User: The target is the Candida hyphally-regulated cell wall protein N-terminal domain-containing protein.

Target sequence: MQLFQYISIIAFAAQTLAAKTRYQFFAKSEYDEINGHGLTFLPEGDAIDYFFVQNDGSTPASILTYNDEQQEFYFQVTPNLKLGLTKGGDILSLSLGTPLKADIGEDGIVTFDGSDKLHAVSHLHISNTGDNYAVIVGNFKGGFPFTIEAKEYTK

Starting binder: SMTPFELIQQLRALLNIAKFLLEEKALAGFTPKQKRIVLKNYYDAIKKTTDELEESGDYAGNPEIKQLYSDIKKALKELKEKIKKLKEEENQ

Model: Every structure and effect on binding described here is computed, and none is measured.

User: What do F5L and Q10L do in the binder's first helix?

Model: Predicted affinity is lower, so neither is kept. Binder Phe5 rests against target Pro60, Ala61, Ser62 and Ile63, whereas leucine reaches only Ile63. Binder Leu10 still touches target Val77 but loses glutamine's hydrogen bond to its backbone. Either loss could be responsible.

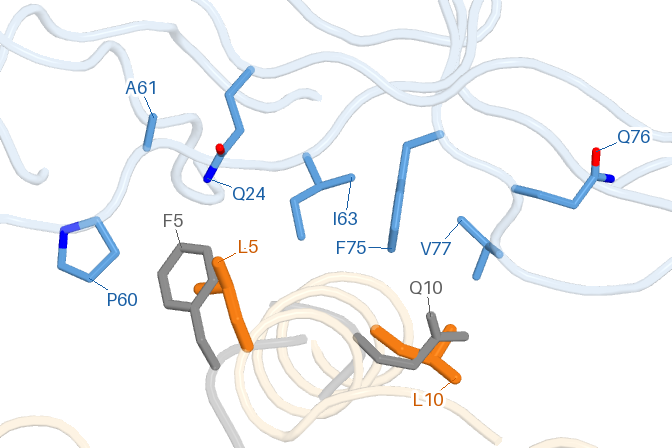
F5L and Q10L near target Pro60, Ile63 and Val77, with old side chains gray, new ones orange and target residues blue. Throughout, dashed lines are the polar contacts of just the one model drawn; only those that persist from model to model count as bonds in the text.

User: And E6D with N16H, in the same helix?

Model: Predicted affinity is much lower, and the binder cannot be placed reliably. In the parent sequence, Glu6 forms a salt bridge with target Arg22, while Asn16 hydrogen-bonds to target Asp49 and the backbone of Gly45 and Ile48. Aspartate may be too short, or histidine too bulky.

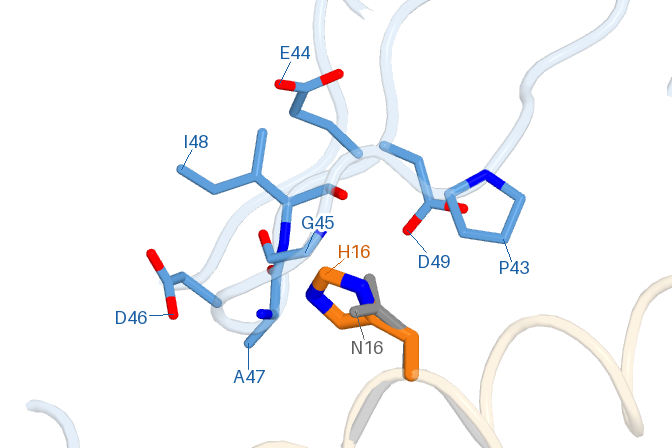
N16H overlaid on the parent pose, near target Gly45, Ile48 and Asp49.

User: What about N41E in the second helix?

Model: Predicted affinity is much higher, and this becomes the parent sequence. Binder Asn41 lay against target Phe12; glutamate instead touches and hydrogen-bonds to target Thr78 and Asn80. Its longer reach and carboxylate probably suit these hydrogen-bond donors. Binder Ile17 also gains contact with target Leu83.

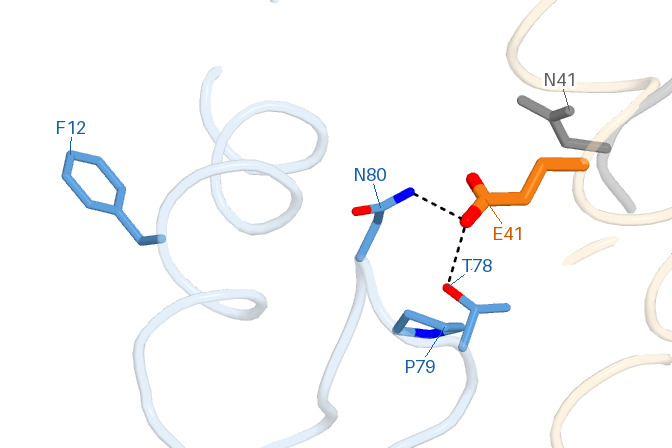
N41E with target Phe12, Thr78 and Asn80.

User: Does the loop mutation Y59H matter?

Model: Predicted affinity is essentially unchanged. Neither side chain makes lasting contact with the target, and the binder keeps Tyr59.

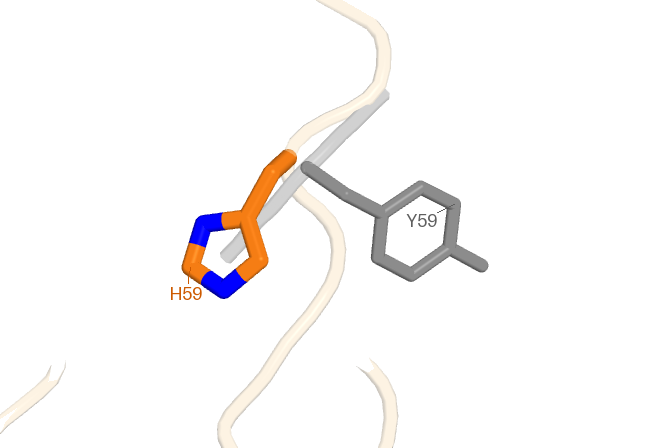
Y59H, with no target residue near enough to draw.

User: How do Q10I, L14I and I46F fare together?

Model: They give higher predicted affinity, and all are carried forward. In the binder's first helix, Ile10 stays against target Phe75 but gives up glutamine's hydrogen bonds to the target backbone, while Ile14 retains contact with target Val77. In the second, Phe46 reaches target Thr78 and Leu81, where isoleucine had no stable partner. Added nonpolar packing may help, but the pose also shifts and binder Lys25 gains a salt bridge to target Asp46, so no single mutation can take the credit.

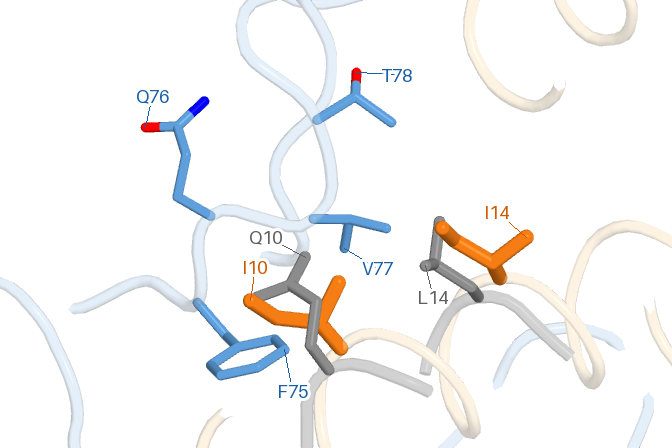
Q10I and L14I beside target Phe75 and Val77.

User: What does E6D do alone?

Model: Predicted affinity holds level, and Glu6 stays. Aspartate loses the salt bridge to target Arg22 and only grazes Ile63 and Tyr153, so that bridge seems dispensable. This points to N16H as the cause of the earlier drop, although the parent sequence has since changed.

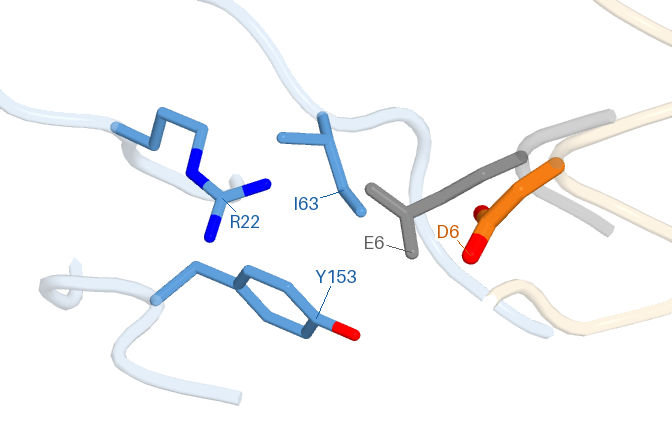
E6D near target Arg22, Ile63 and Tyr153.

User: And Y42W in the second helix?

Model: The mutation lowers predicted affinity. Binder Tyr42 touches target Leu81 and hydrogen-bonds to the backbone of target Ile7. Tryptophan loses that bond while adding contact with target Ile9 and Leu96. The extra packing apparently cannot offset the missing hydroxyl or the larger ring.

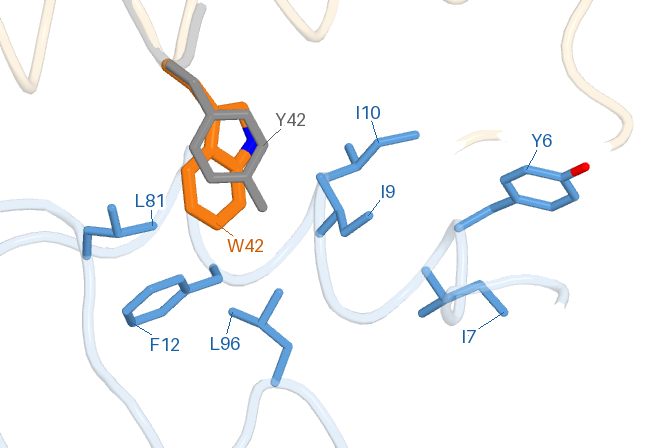
Y42W among target Ile7, Ile9, Leu81 and Leu96.

User: What comes of E6Y, Y42M and F46Y?

Model: Predicted affinity falls much lower. Binder Tyr6 trades the salt bridge for contact with target Phe75. Binder Met42 keeps target Leu81 but loses the bond to Ile7, and binder Tyr46 has the same partners as phenylalanine. The lost bond echoes Y42W, though this trial cannot separate the mutations.

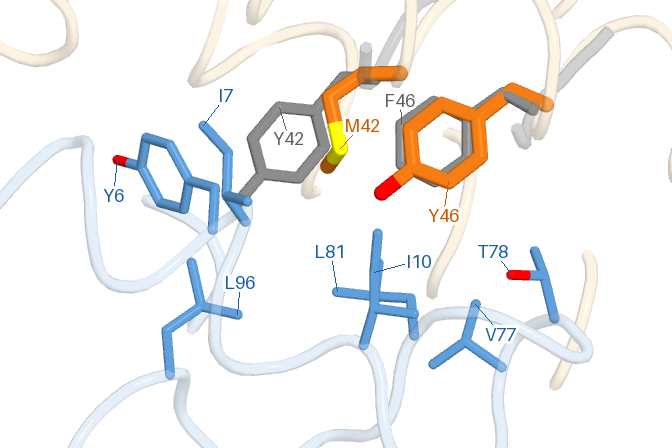
Y42M and F46Y near target Ile7, Thr78 and Leu81.

User: How about E23K, G29L and T49K?

Model: There is little change in predicted affinity, and none is kept. In a binder loop, Lys23 replaces a like-charge pairing with target Asp46 by a salt bridge, while position 29 remains unengaged. Binder Lys49 touches target Thr78 as threonine did. The contacts do not explain why the improved charge match brings no gain.

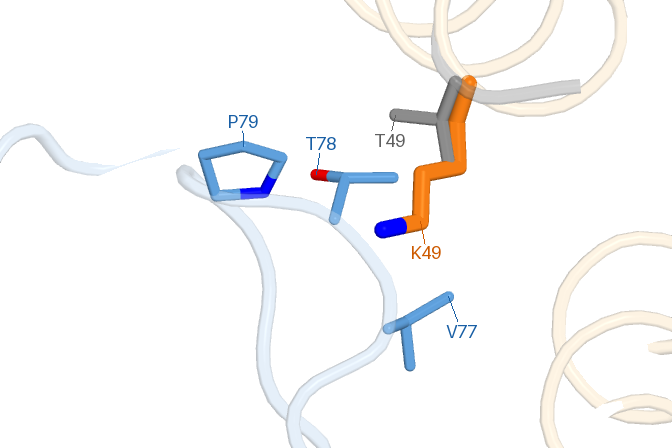
T49K beside target Val77, Thr78 and Pro79.

User: What happens with E6R and A28K?

Model: Much lower predicted affinity results, with no dependable binding pose. Binder Ala28 sits in a loop without a steady partner, while arginine at position 6 would face target Arg22. Repulsion there is plausible, but is not tested alone.

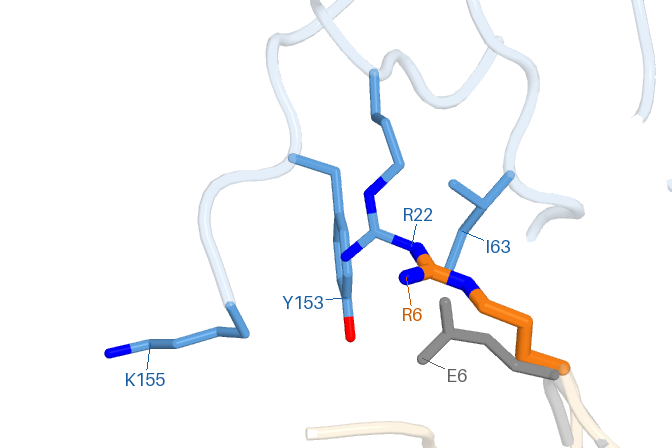
E6R overlaid on the parent pose, near target Arg22 and Lys155.

User: And V38L in the second helix?

Model: Predicted affinity stays about the same, so Val38 remains. Valine brushes target Ile7 and leucine brushes target Ser8, suggesting a peripheral position.

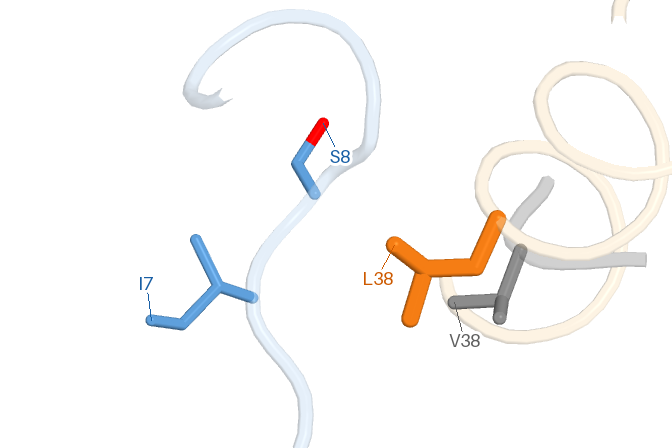
V38L near target Ile7 and Ser8.

User: What does F5K do?

Model: It makes predicted affinity much lower and leaves the pose uncertain. Binder Phe5 covers target Thr40, Pro60, Ala61 and Ser62. A flexible, charged lysine probably cannot replace that broad ring, a reading consistent with the trial containing F5L.

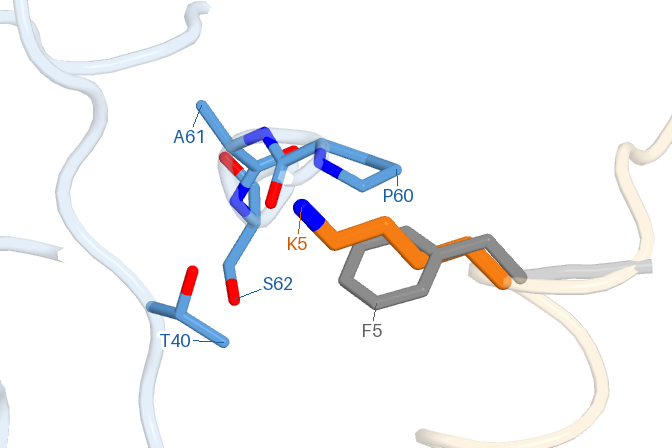
F5K overlaid on the parent pose, against target Thr40, Pro60, Ala61 and Ser62.

User: What about A13L with I14Y?

Model: Predicted affinity is again much lower, and no convincing complex emerges. Binder Ala13 fits against target Phe75 and Val77, and binder Ile14 also meets Val77. Enlarging both probably crowds the first helix against this strand, though either mutation might suffice.

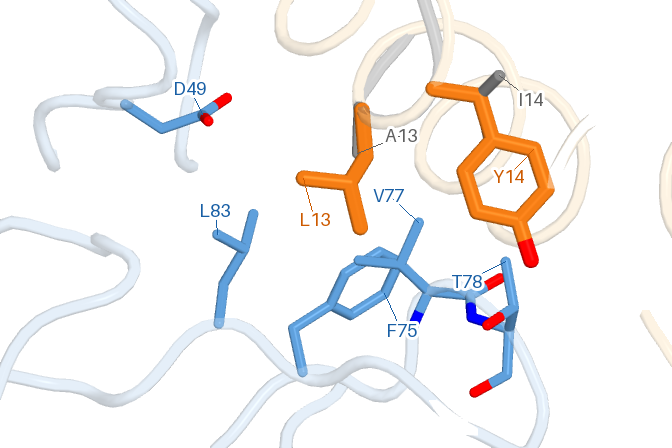
A13L and I14Y overlaid on the parent pose, near target Phe75 and Val77.

User: And E6A, I10A and E23Q?

Model: This combination has lower predicted affinity. Binder Ala6 loses touch with the target, Ala10 only skims target Phe75, and binder Gln23 hydrogen-bonds to target Asp46. Since positions 6 and 23 have tolerated some changes, reduced packing at position 10 is the likeliest cause.

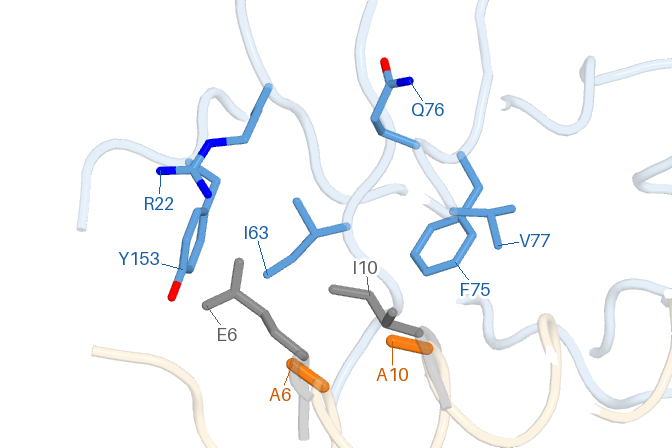
E6A and I10A near target Arg22, Ile63 and Phe75.

User: How does F20E in the first helix fare?

Model: Predicted affinity is much lower. Binder Phe20 lies on target Asp46 and Ala47. Glutamate keeps these contacts and hydrogen-bonds to target Tyr6, but puts a negative charge beside Asp46. Repulsion and loss of the ring probably outweigh the new bond.

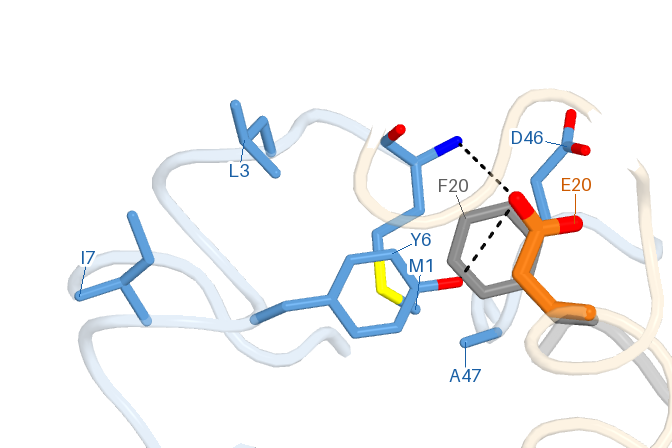
F20E with target Tyr6, Asp46 and Ala47.

User: What is the effect of E6S?

Model: Predicted affinity barely moves, and the parent sequence stands. Serine only grazes target Ile63, again suggesting that the salt bridge to Arg22 adds little.

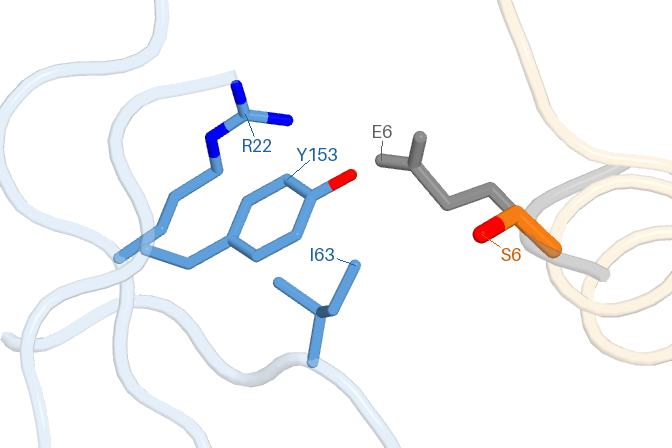
E6S near target Arg22 and Ile63.

User: What do A45D and E88K do?

Model: Predicted affinity is higher, and both join the parent sequence. In the binder's second helix, Ala45 scarcely reached target Thr78; aspartate touches and hydrogen-bonds to both Thr78 and Asn80. Binder position 88, in the third helix, has no steady contact either way. A45D is thus the likelier contributor, though it is not isolated.

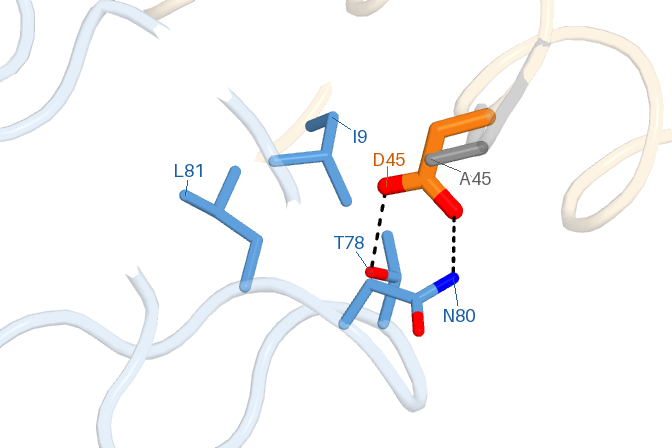
A45D beside target Thr78 and Asn80.

User: And R12N, F20H and E41Y?

Model: Predicted affinity comes out lower, so they are discarded. Binder Asn12 loses arginine's contact with target Pro43, and binder His20 keeps target Asp46 but loses Ala47. Binder Glu41 by now only brushes target Ile9, and tyrosine only brushes Asn80, so lost packing at positions 12 and 20 may matter more.

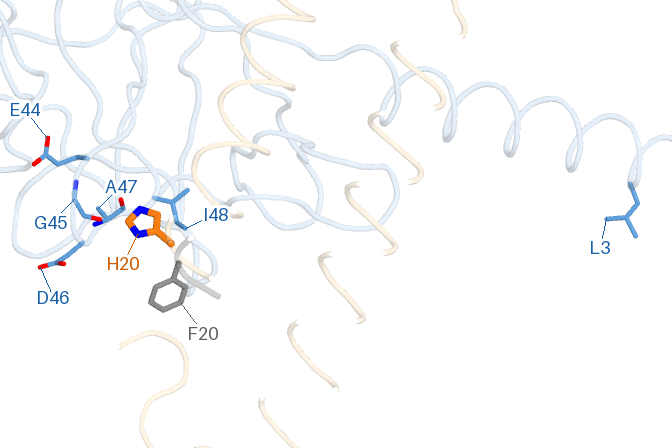
F20H near target Asp46 and Ala47.

User: Which design is best overall?

Model: The one carrying Q10I, L14I, N41E, A45D, I46F and E88K. Its predicted affinity is much higher than the starting binder's, and its interface is modelled with confidence.

Final sequence: SMTPFELIQILRAILNIAKFLLEEKALAGFTPKQKRIVLKEYYDDFKKTTDELEESGDYAGNPEIKQLYSDIKKALKELKEKIKKLKKEENQ

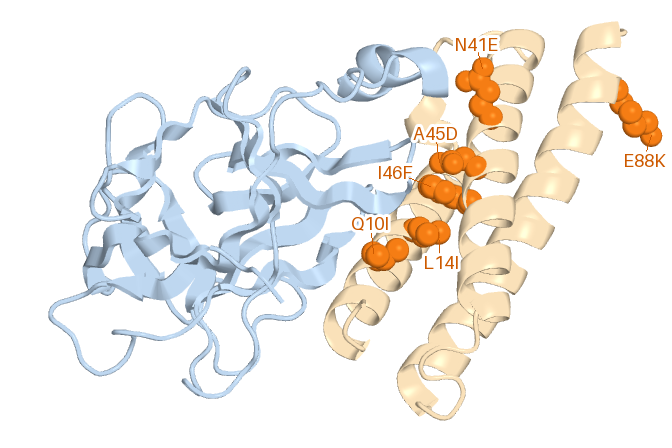
The final complex, with the target pale blue, the binder pale orange and mutated side chains as orange spheres.

User: What does this target want from a binder?

Model: Along the binder's first helix, the predictions favor aromatic rings at positions 5 and 20, a small residue at 13, and enough bulk at 10 to reach target Phe75. They also favor keeping binder Asn16, whose compact amide bonds to the target's backbone.

On the second helix, they favor a carboxylate within reach of target Thr78 and Asn80, supplied first by binder Glu41 and later by Asp45. Binder Tyr42 and Phe46 provide aromatic packing against target Leu81.

Binder positions 38 and 59 appear tolerant, and the salt bridge from position 6 optional. The predictions argue against lysine at 5, an acid at 20 and tryptophan at 42. With less certainty, because the mutations came in combinations, they also discourage arginine at 6, histidine at 16 and extra bulk at 13 and 14.